The target was small ribosomal subunit protein uS7.

Target sequence: MGPKLLQDPKLPPPADMRSKPAPKRIVTPDPNFQSDIVTKLINRVMKSGKKSVARAQVYTAFGIIKNQTGQEPLPVFLTALENIRPQMEVRSRRIGGAAYQVPSPVRGPRRDSLAIRWLITAAISRPNSQFHTFADKLAVEIIDAANSTGGAIKKKMDTHRMAEANKAFAHFRW

Starting binder sequence: QTPKEEARELNEERFERMEASGKMSEEEIQYAKDKFQEGFELLEGLSEEVANQVFLNFINELRAAQ

Predicted structure:
């Protein structure tokens, strides 16, 4: 619930609410780590609305991080995300009826969303023969990303190179 | 032929048309050639799979502009 006007259901919304950008979704901080970004990770891990299962997977991964690194997991995770967060991406844009790939800065919450998505995708892609559970895969991917390596970091680097190449190609795009 | 080879051929044909049109100076055409070479070199740092995705998108753009 954002503005106080939404807390009074008997009143119609003011006209200016219809012209405003959609309110930003409010993410409740995870109670054990008191962190919005941990909640975002849990929500993205969640399948079929089973948040308690997703939370257990993330907490298990954090326990593995602590055991393997000797460091508190939240700072390691925050470092990993900062390393993964992109500055640029490529977006499709229609110009004169043709679709072009245009470099675009990544801003605000989308930086977090992409970083978390790439982290989870990279973790899932790790071979099961080497890692028995998703929590194992996630922990190792986070540790690798904190050290500027791994699949999520590679995705960031590839995305930035694609953006730079498309910037170079755009000089005579008509 | 590979997507890289196809993109290079289509782009060379585009530059030939630009030269024949007379609408751009030699300096403008050379600048465009240099920028496209820069882009091709950036893609050499990518995996073949990712680079091919970019080349295929570029091929589609070049063919649509014809």
């Amino acid at each position: 619930m954002g503005p106080k006007l939404l807390q009074d259901p008997k009143l119609p919304p003011p006209a200016d609410m219809r012209s405003k950008p959609a309110p930003k979704r409010i993410v409740t901080p995870d109670p054990n780590f008191q962190s919005d970004i941990v909640t975002k990770l849990i929500n993205r891990v969640m399948k079929s609305g089973k948040k308690s299962v997703a939370r257990a997977q993330v907490y298990t991964a954090f326990g593995i991080i602590k055991n393997q690194t000797g460091q508190e997991p939240l700072p390691v995770f925050l470092t990993a995300l900062e390393n993964i967060r992109p500055q640029m991406e490529v977006r499709s844009r229609r110009i004169g009826g043709a679709a072009y790939q245009v470099p675009s800065p990544v801003r605000g919450p989308r930086r977090d969303s992409l970083a978390i998505r790439w982290l989870i995708t990279a973790a899932i892609s790790r071979p099961n023969s080497q890692f028995h559970t998703f929590a194992d895969k996630l922990a190792v991917e986070i540790i690798d990303a904190a050290n500027s390596t791994g699949g999520a970091i590679k995705k960031k680097m590839d995305t930035h190179r694609m953006a730079e190449a498309n910037k170079a190609f755009a000089h005579f795009r008509w | 032929q590979t997507p890289k080879e196809e993109a290079r051929e289509l782009n060379e044909e585009r530059f030939e048309r630009m030269e024949a049109s007379g609408k751009m100076s030699e300096e403008e055409i050379q600048y465009a050639k240099d920028k496209f070479q820069e882009g091709f070199e950036l893609l050499e740092g990518l995996s073949e799979e990712v680079a091919n995705q970019v080349f295929l998108n570029f091929i589609n753009e070049l063919r649509a502009a014809q």

All structures and mutational effects described here were predicted by computation, and none was measured in the laboratory.

## Design 1: Positions 14 and 43

The starting binder served as the first template, the best design so far against which each new one was judged. Mutating its Arg14 to Leu and Leu43 to Ile was predicted to destabilize the complex. Arg14, in helix 1, had rested against target Phe172 and hydrogen bonded to its backbone, while Leu43, in helix 2, had contacted target Ala165 and Phe169. The mutant could not be placed reliably on the target. A leucine side chain cannot donate a hydrogen bond, and isoleucine branches closer to the backbone than leucine, so either mutation could have been responsible.

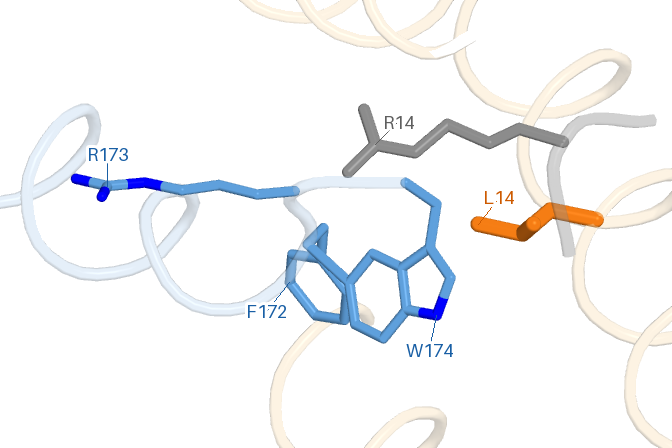
Binder Arg14 to Leu is shown with the old side chain in gray, the new one in orange, and target Phe172, Arg173 and Trp174 in blue. In every panel, a dashed line is a polar contact in that particular model; the text counts only contacts that most of the models share.

## Design 2: Position 35

With Lys35 mutated to Thr, the binder was less likely to bind, by the model. The lysine had extended from helix 2 to lie against target His171. No dependable arrangement emerged for the mutant, but threonine is shorter and less suited to a helix, and it may have failed to reach the histidine.

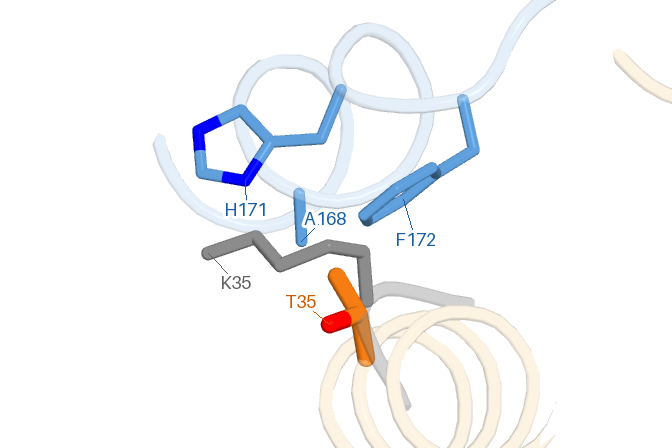
Binder Lys35 to Thr is shown beside target Ala168, His171 and Phe172.

## Design 3: Positions 42 and 46

The binder mutations Leu42 to Pro and Leu46 to Phe were together predicted to destabilize the complex severely. Leu42, in helix 2, had contacted target Glu164 and Ala165, and Leu46, in the following loop, had met target Asp158 and Arg161. The mutant's position on the target was uncertain. Proline lacks the backbone amide hydrogen used in helical bonding, which made it a plausible cause, although the bulkier phenylalanine may also have contributed.

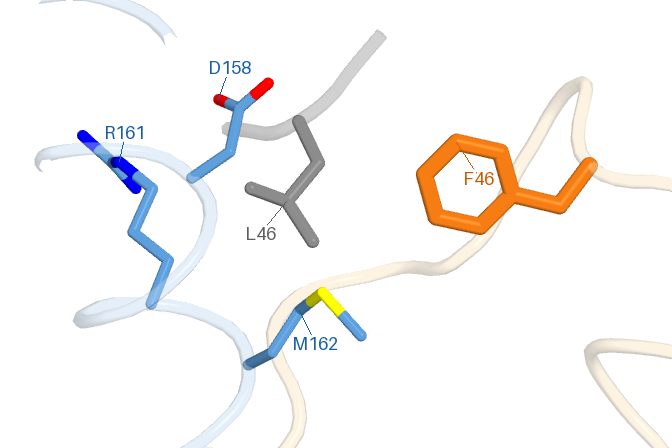
Binder Leu46 to Phe is shown near target Asp158, Arg161 and Met162, with the variant superimposed on the template's pose.

## Design 4: Position 24

Shortening binder Met24 to Ala left the predicted stability essentially unchanged. This loop residue exchanged a contact with target Phe172 for one with Trp174. Elsewhere, binder Asn57 gained hydrogen bonds to target Asn166 and the Gln101 backbone, while binder Glu61 lost its bond to that backbone. The methionine appeared dispensable, but the starting binder remained the template.

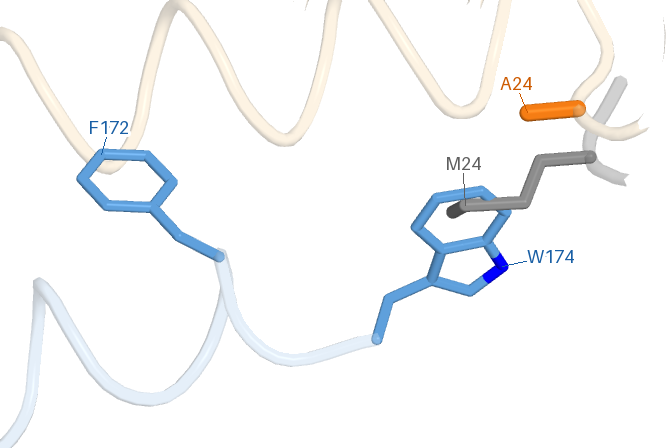
Binder Met24 to Ala is shown with target Phe172 and Trp174.

## Design 5: Position 61

Mutation of Glu61 to Met, in binder helix 3, was predicted to stabilize the complex. The glutamate had touched target Tyr100, hydrogen bonded to the Gln101 backbone and formed a salt bridge with Arg173. Methionine gave up the polar interactions and settled against target Tyr100, Ala170 and Trp174. The binder also shifted: its Asn57 formed hydrogen bonds to target Asn166 and the Gln101 backbone, and its Arg14 lost the bond to the backbone of target Phe172.

A salt bridge must repay the cost of stripping water from its charges, and a flexible nonpolar side chain probably suited these largely aromatic surroundings better. This design became the template.

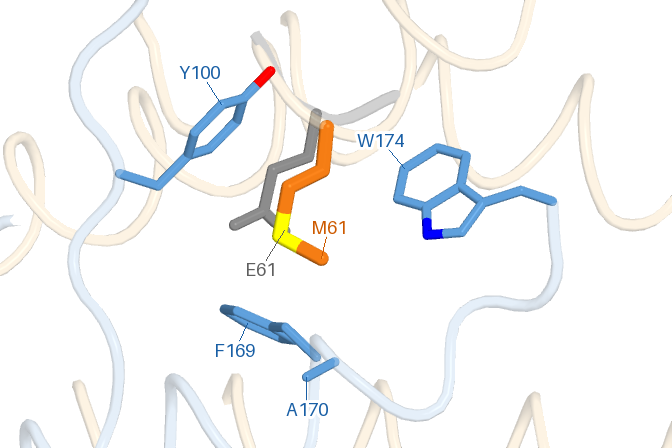
Binder Glu61 to Met is shown among target Tyr100, Phe169, Ala170 and Trp174, with the old binder superimposed on the new pose.

## Design 6: Positions 54 and 58

Combining Val54 to Glu with Phe58 to Ala made the binder less likely to bind, by the model. In helix 3, Val54 had contacted target Met162 and Phe169, whereas glutamate kept only Met162. Ala58 still touched target Phe169, as the phenylalanine had. Binder Val50 lost contact with target Met162, and the hydrogen bonds of binder Asn57 disappeared. A charge beside a nonpolar patch may have been costly, but its effect could not be separated from removal of the ring.

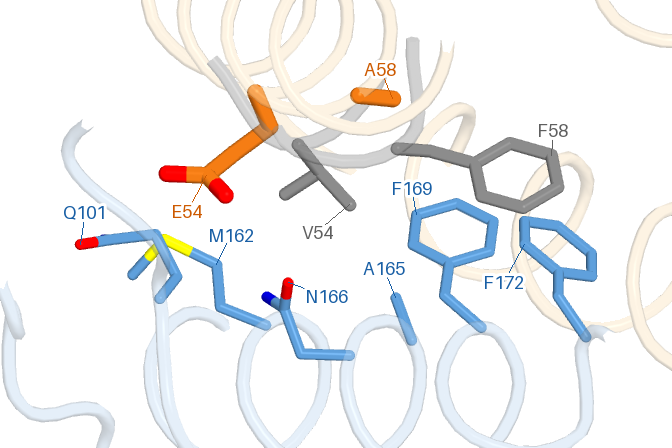
Binder Val54 to Glu and Phe58 to Ala are shown with target Gln101, Met162, Ala165, Asn166, Phe169 and Phe172.

## Design 7: Position 55

A less stable complex was predicted when binder Phe55 was mutated to Glu. The phenylalanine, in helix 3, had leaned on target Phe169, but the glutamate found no lasting partner on the target. A new hydrogen bond from the backbone of binder Glu41 to target Arg161 apparently did not make up for the lost contact between aromatic rings.

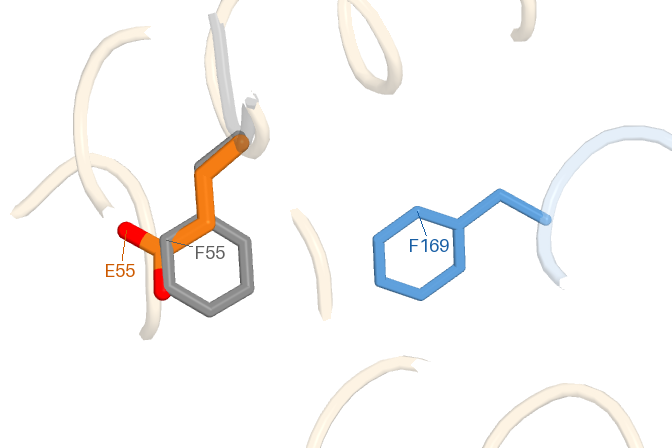
Binder Phe55 to Glu is shown next to target Phe169.

## Design 8: Position 42

The single mutation Leu42 to His left the binder far less likely to bind, by the model. In the template, this helix 2 leucine had lain against target Glu164 and Ala165, with its backbone hydrogen bonded to target Arg161. The mutant gave no trustworthy binding geometry. A flat, polar imidazole was presumably a poor substitute for an aliphatic side chain at this point on the target helix. The result also suggested that losing Leu42 could have sufficed to impair design 3.

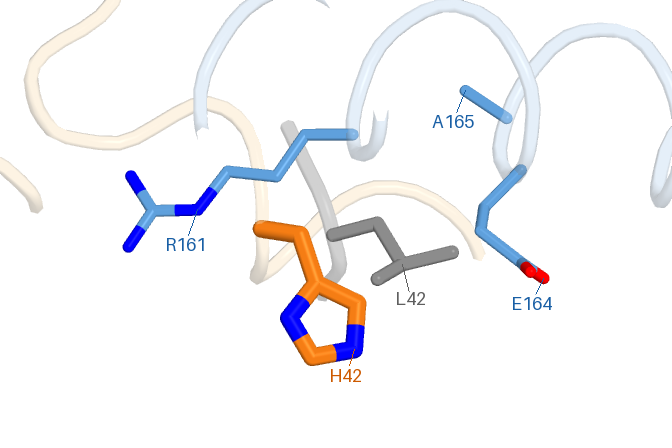
Binder Leu42 to His is shown with target Arg161, Glu164 and Ala165.

## Design 9: Position 50

Mutating binder Val50 to Leu was predicted to stabilize the complex greatly. From helix 3, valine had reached only target Met162, whereas leucine reached Asp158 as well. Binder Gln53 also came against target Met162, and binder Met61 against target Phe172. Leucine is one carbon longer and more favorable in a helix, so it may have both filled spare room and steadied helix 3. This design, carrying Leu50 and Met61, became the template.

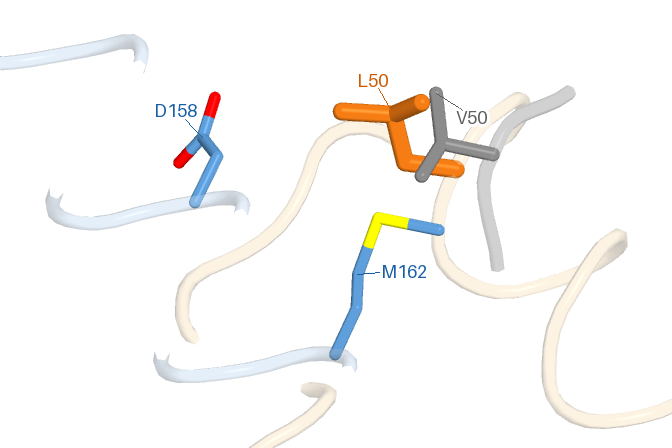
Binder Val50 to Leu is shown beside target Asp158 and Met162.

## Design 10: Position 58

By the model, a binder with Phe58 mutated to Gln was about as likely to bind as the template. The ring had contacted target Phe169 and Phe172, and glutamine retained only Phe169. Binder Met61 also parted from target Phe172, but binder Ala32 picked up that residue and binder Val54 gained target Ala165. These exchanges may have balanced, suggesting that an aromatic ring was not essential here. The template was kept.

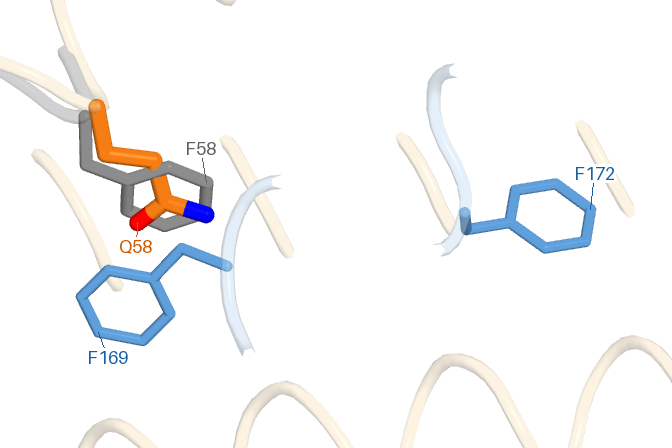
Binder Phe58 to Gln is shown with target Phe169 and Phe172.

## Design 11: Positions 36 and 62

Together, the binder mutations Phe36 to Arg and Leu62 to Lys were predicted to destabilize the complex markedly. Arg36, in helix 2, preserved the phenylalanine's contact with target Phe169, while Lys62, in helix 3, only grazed target Phe172, on which the leucine had rested. Binder Met61 lost that same partner, although new contacts appeared, including a hydrogen bond from binder Arg14 to the backbone of target Arg173. The contacts alone did not explain so large a penalty. Placing positive charges beside nonpolar rings was a possible cause, but neither mutation was tested alone.

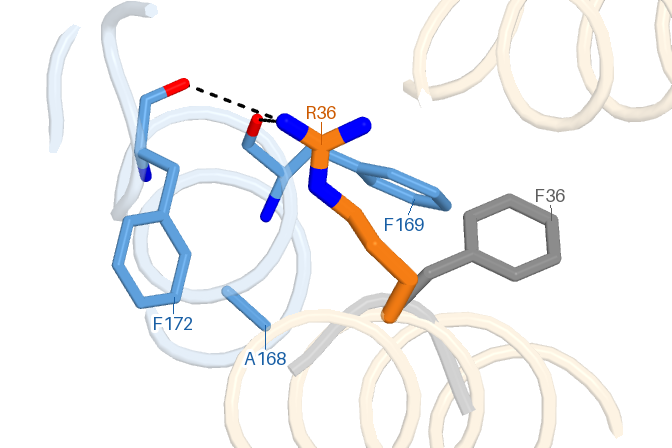
Binder Phe36 to Arg is shown near target Ala168, Phe169 and Phe172.

## Design 12: Position 31

Mutation of Tyr31 to Glu, in binder helix 2, made no appreciable difference to predicted stability. Tyrosine had lain against target His171, whereas glutamate hydrogen bonded to it and touched Phe172. Binder Ala32 gained contact with target Phe172 as binder Met61 lost it, and binder Lys35 left target Ala168. The new hydrogen bond thus brought no evident net benefit, and the mutation was not carried forward.

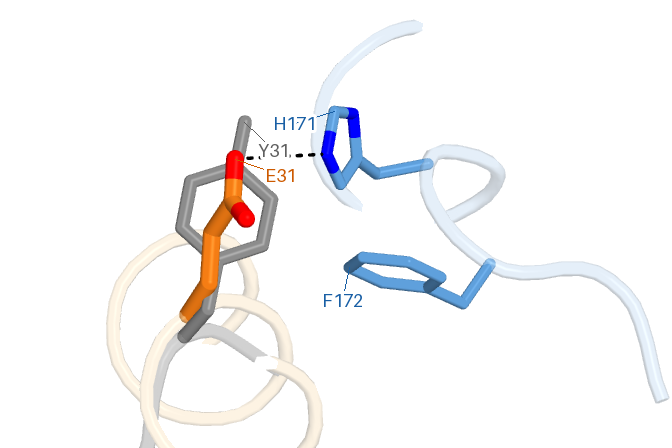
Binder Tyr31 to Glu is shown with target His171 and Phe172.

## Design 13: Positions 54 and 65

The model rated binding less likely after Val54 to Asn and Ala65 to Leu were introduced into binder helix 3. Asn54 kept target Met162 but lost Phe169. Ala65 had contacted target Trp174, whereas leucine merely brushed target Tyr100 and Arg173. Binder Gln53 left target Met162, and binder Asn57 again lost its hydrogen bonds. The resemblance to design 6 suggested that position 54 needed a nonpolar side chain, although both designs carried a second mutation.

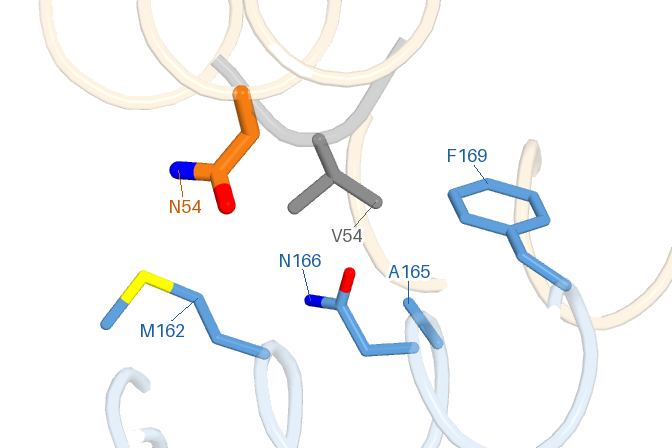
Binder Val54 to Asn is shown among target Met162, Ala165, Asn166 and Phe169.

## Design 14: Position 58

Changing binder Phe58 to Met was predicted to destabilize the complex. Methionine maintained the contacts with target Phe169 and Phe172, and binder Asn60 gained one with target Tyr100. These contacts did not account for the outcome, nor did simple loss of the ring, since glutamine had been tolerated.

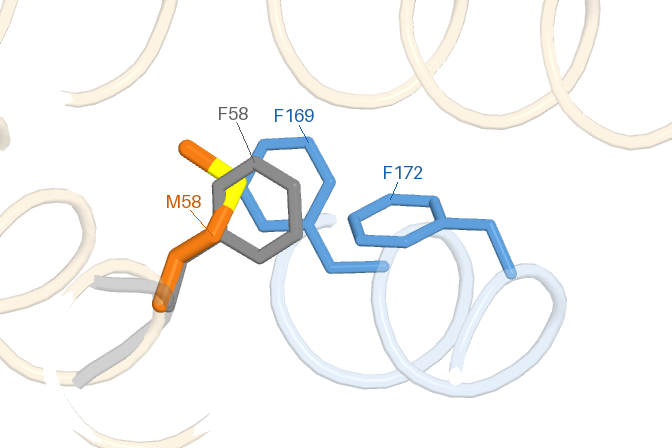
Binder Phe58 to Met is shown beside target Phe169 and Phe172.

## Design 15: Positions 58 and 60

Pairing Phe58 to Asn with Asn60 to Lys made the binder more likely to bind, by the model. Asn58 retained target Phe169 and relinquished Phe172. Farther along helix 3, Asn60 had scarcely reached target Tyr100, but lysine lay against it and hydrogen bonded to the backbone of target Ala99. Binder Val54 also gained target Ala165.

Lysine's long hydrocarbon stem can cover a ring while its amino group reaches a backbone carbonyl. This offered a plausible explanation, though neither mutation was isolated. Both entered the template.

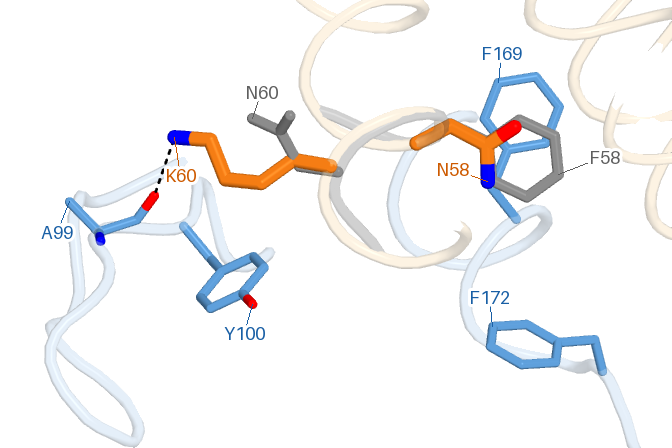
Binder Phe58 to Asn and Asn60 to Lys are shown with target Ala99, Tyr100, Phe169 and Phe172.

## Design 16: Position 36

Predicted stability stayed about level when binder Phe36 was mutated to Met. Methionine only skimmed target Phe169, against which the ring had sat. Binder Phe55 also lost contact with that residue, but binder Phe40 gained it, perhaps in compensation. The template was retained.

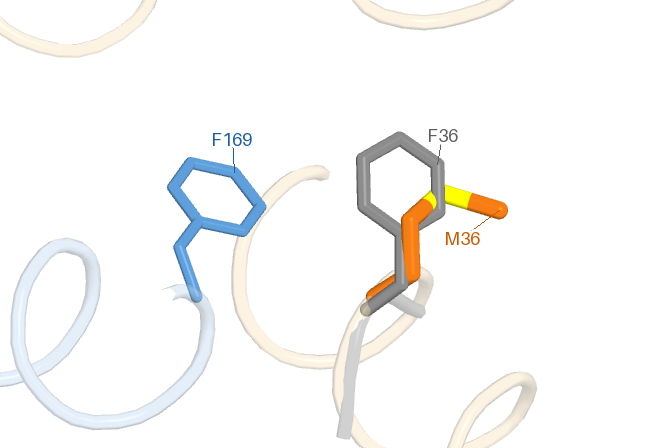
Binder Phe36 to Met is shown next to target Phe169.

## What the predictions favored

Design 15 was the best overall and, by the model, far more likely to bind than the starting binder. It carried Val50 to Leu, Phe58 to Asn, Asn60 to Lys and Glu61 to Met, and its interface was predicted with confidence.

Final binder sequence: QTPKEEARELNEERFERMEASGKMSEEEIQYAKDKFQEGFELLEGLSEELANQVFLNNIKMLRAAQ

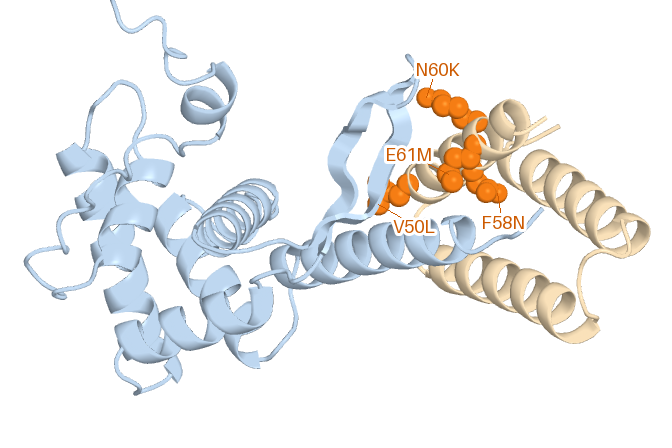
The whole final complex is shown with the target in pale blue, the binder in pale orange, and side chains that differ from the start as orange spheres.

The predictions favored a largely nonpolar binder face along the target helix from Asp158 to Ala170. Binder Leu42, Leu43, Leu46, Leu50 and Val54 supplied aliphatic contacts, with leucine much preferred to valine at position 50, while binder Phe36 and Phe55 met target Phe169. Toward the target strand at Ala99 to Gln101, the favored binder had methionine in place of glutamate at position 61, with Asn57 and Lys60 hydrogen bonding to the target backbone. Lysine was preferred to threonine at binder position 35, beside target His171. Binder positions 24 and 31 tolerated change, position 36 accepted methionine, and position 58 accepted amide side chains but not methionine.

The predictions argued against replacing binder Leu42 with histidine or proline, and against a charge at position 55. Less certainly, because the mutations came in pairs, they also favored keeping binder Arg14 and Leu43 and avoiding polar or charged side chains at positions 36, 54 and 62, which faced target Met162, Phe169 and Phe172.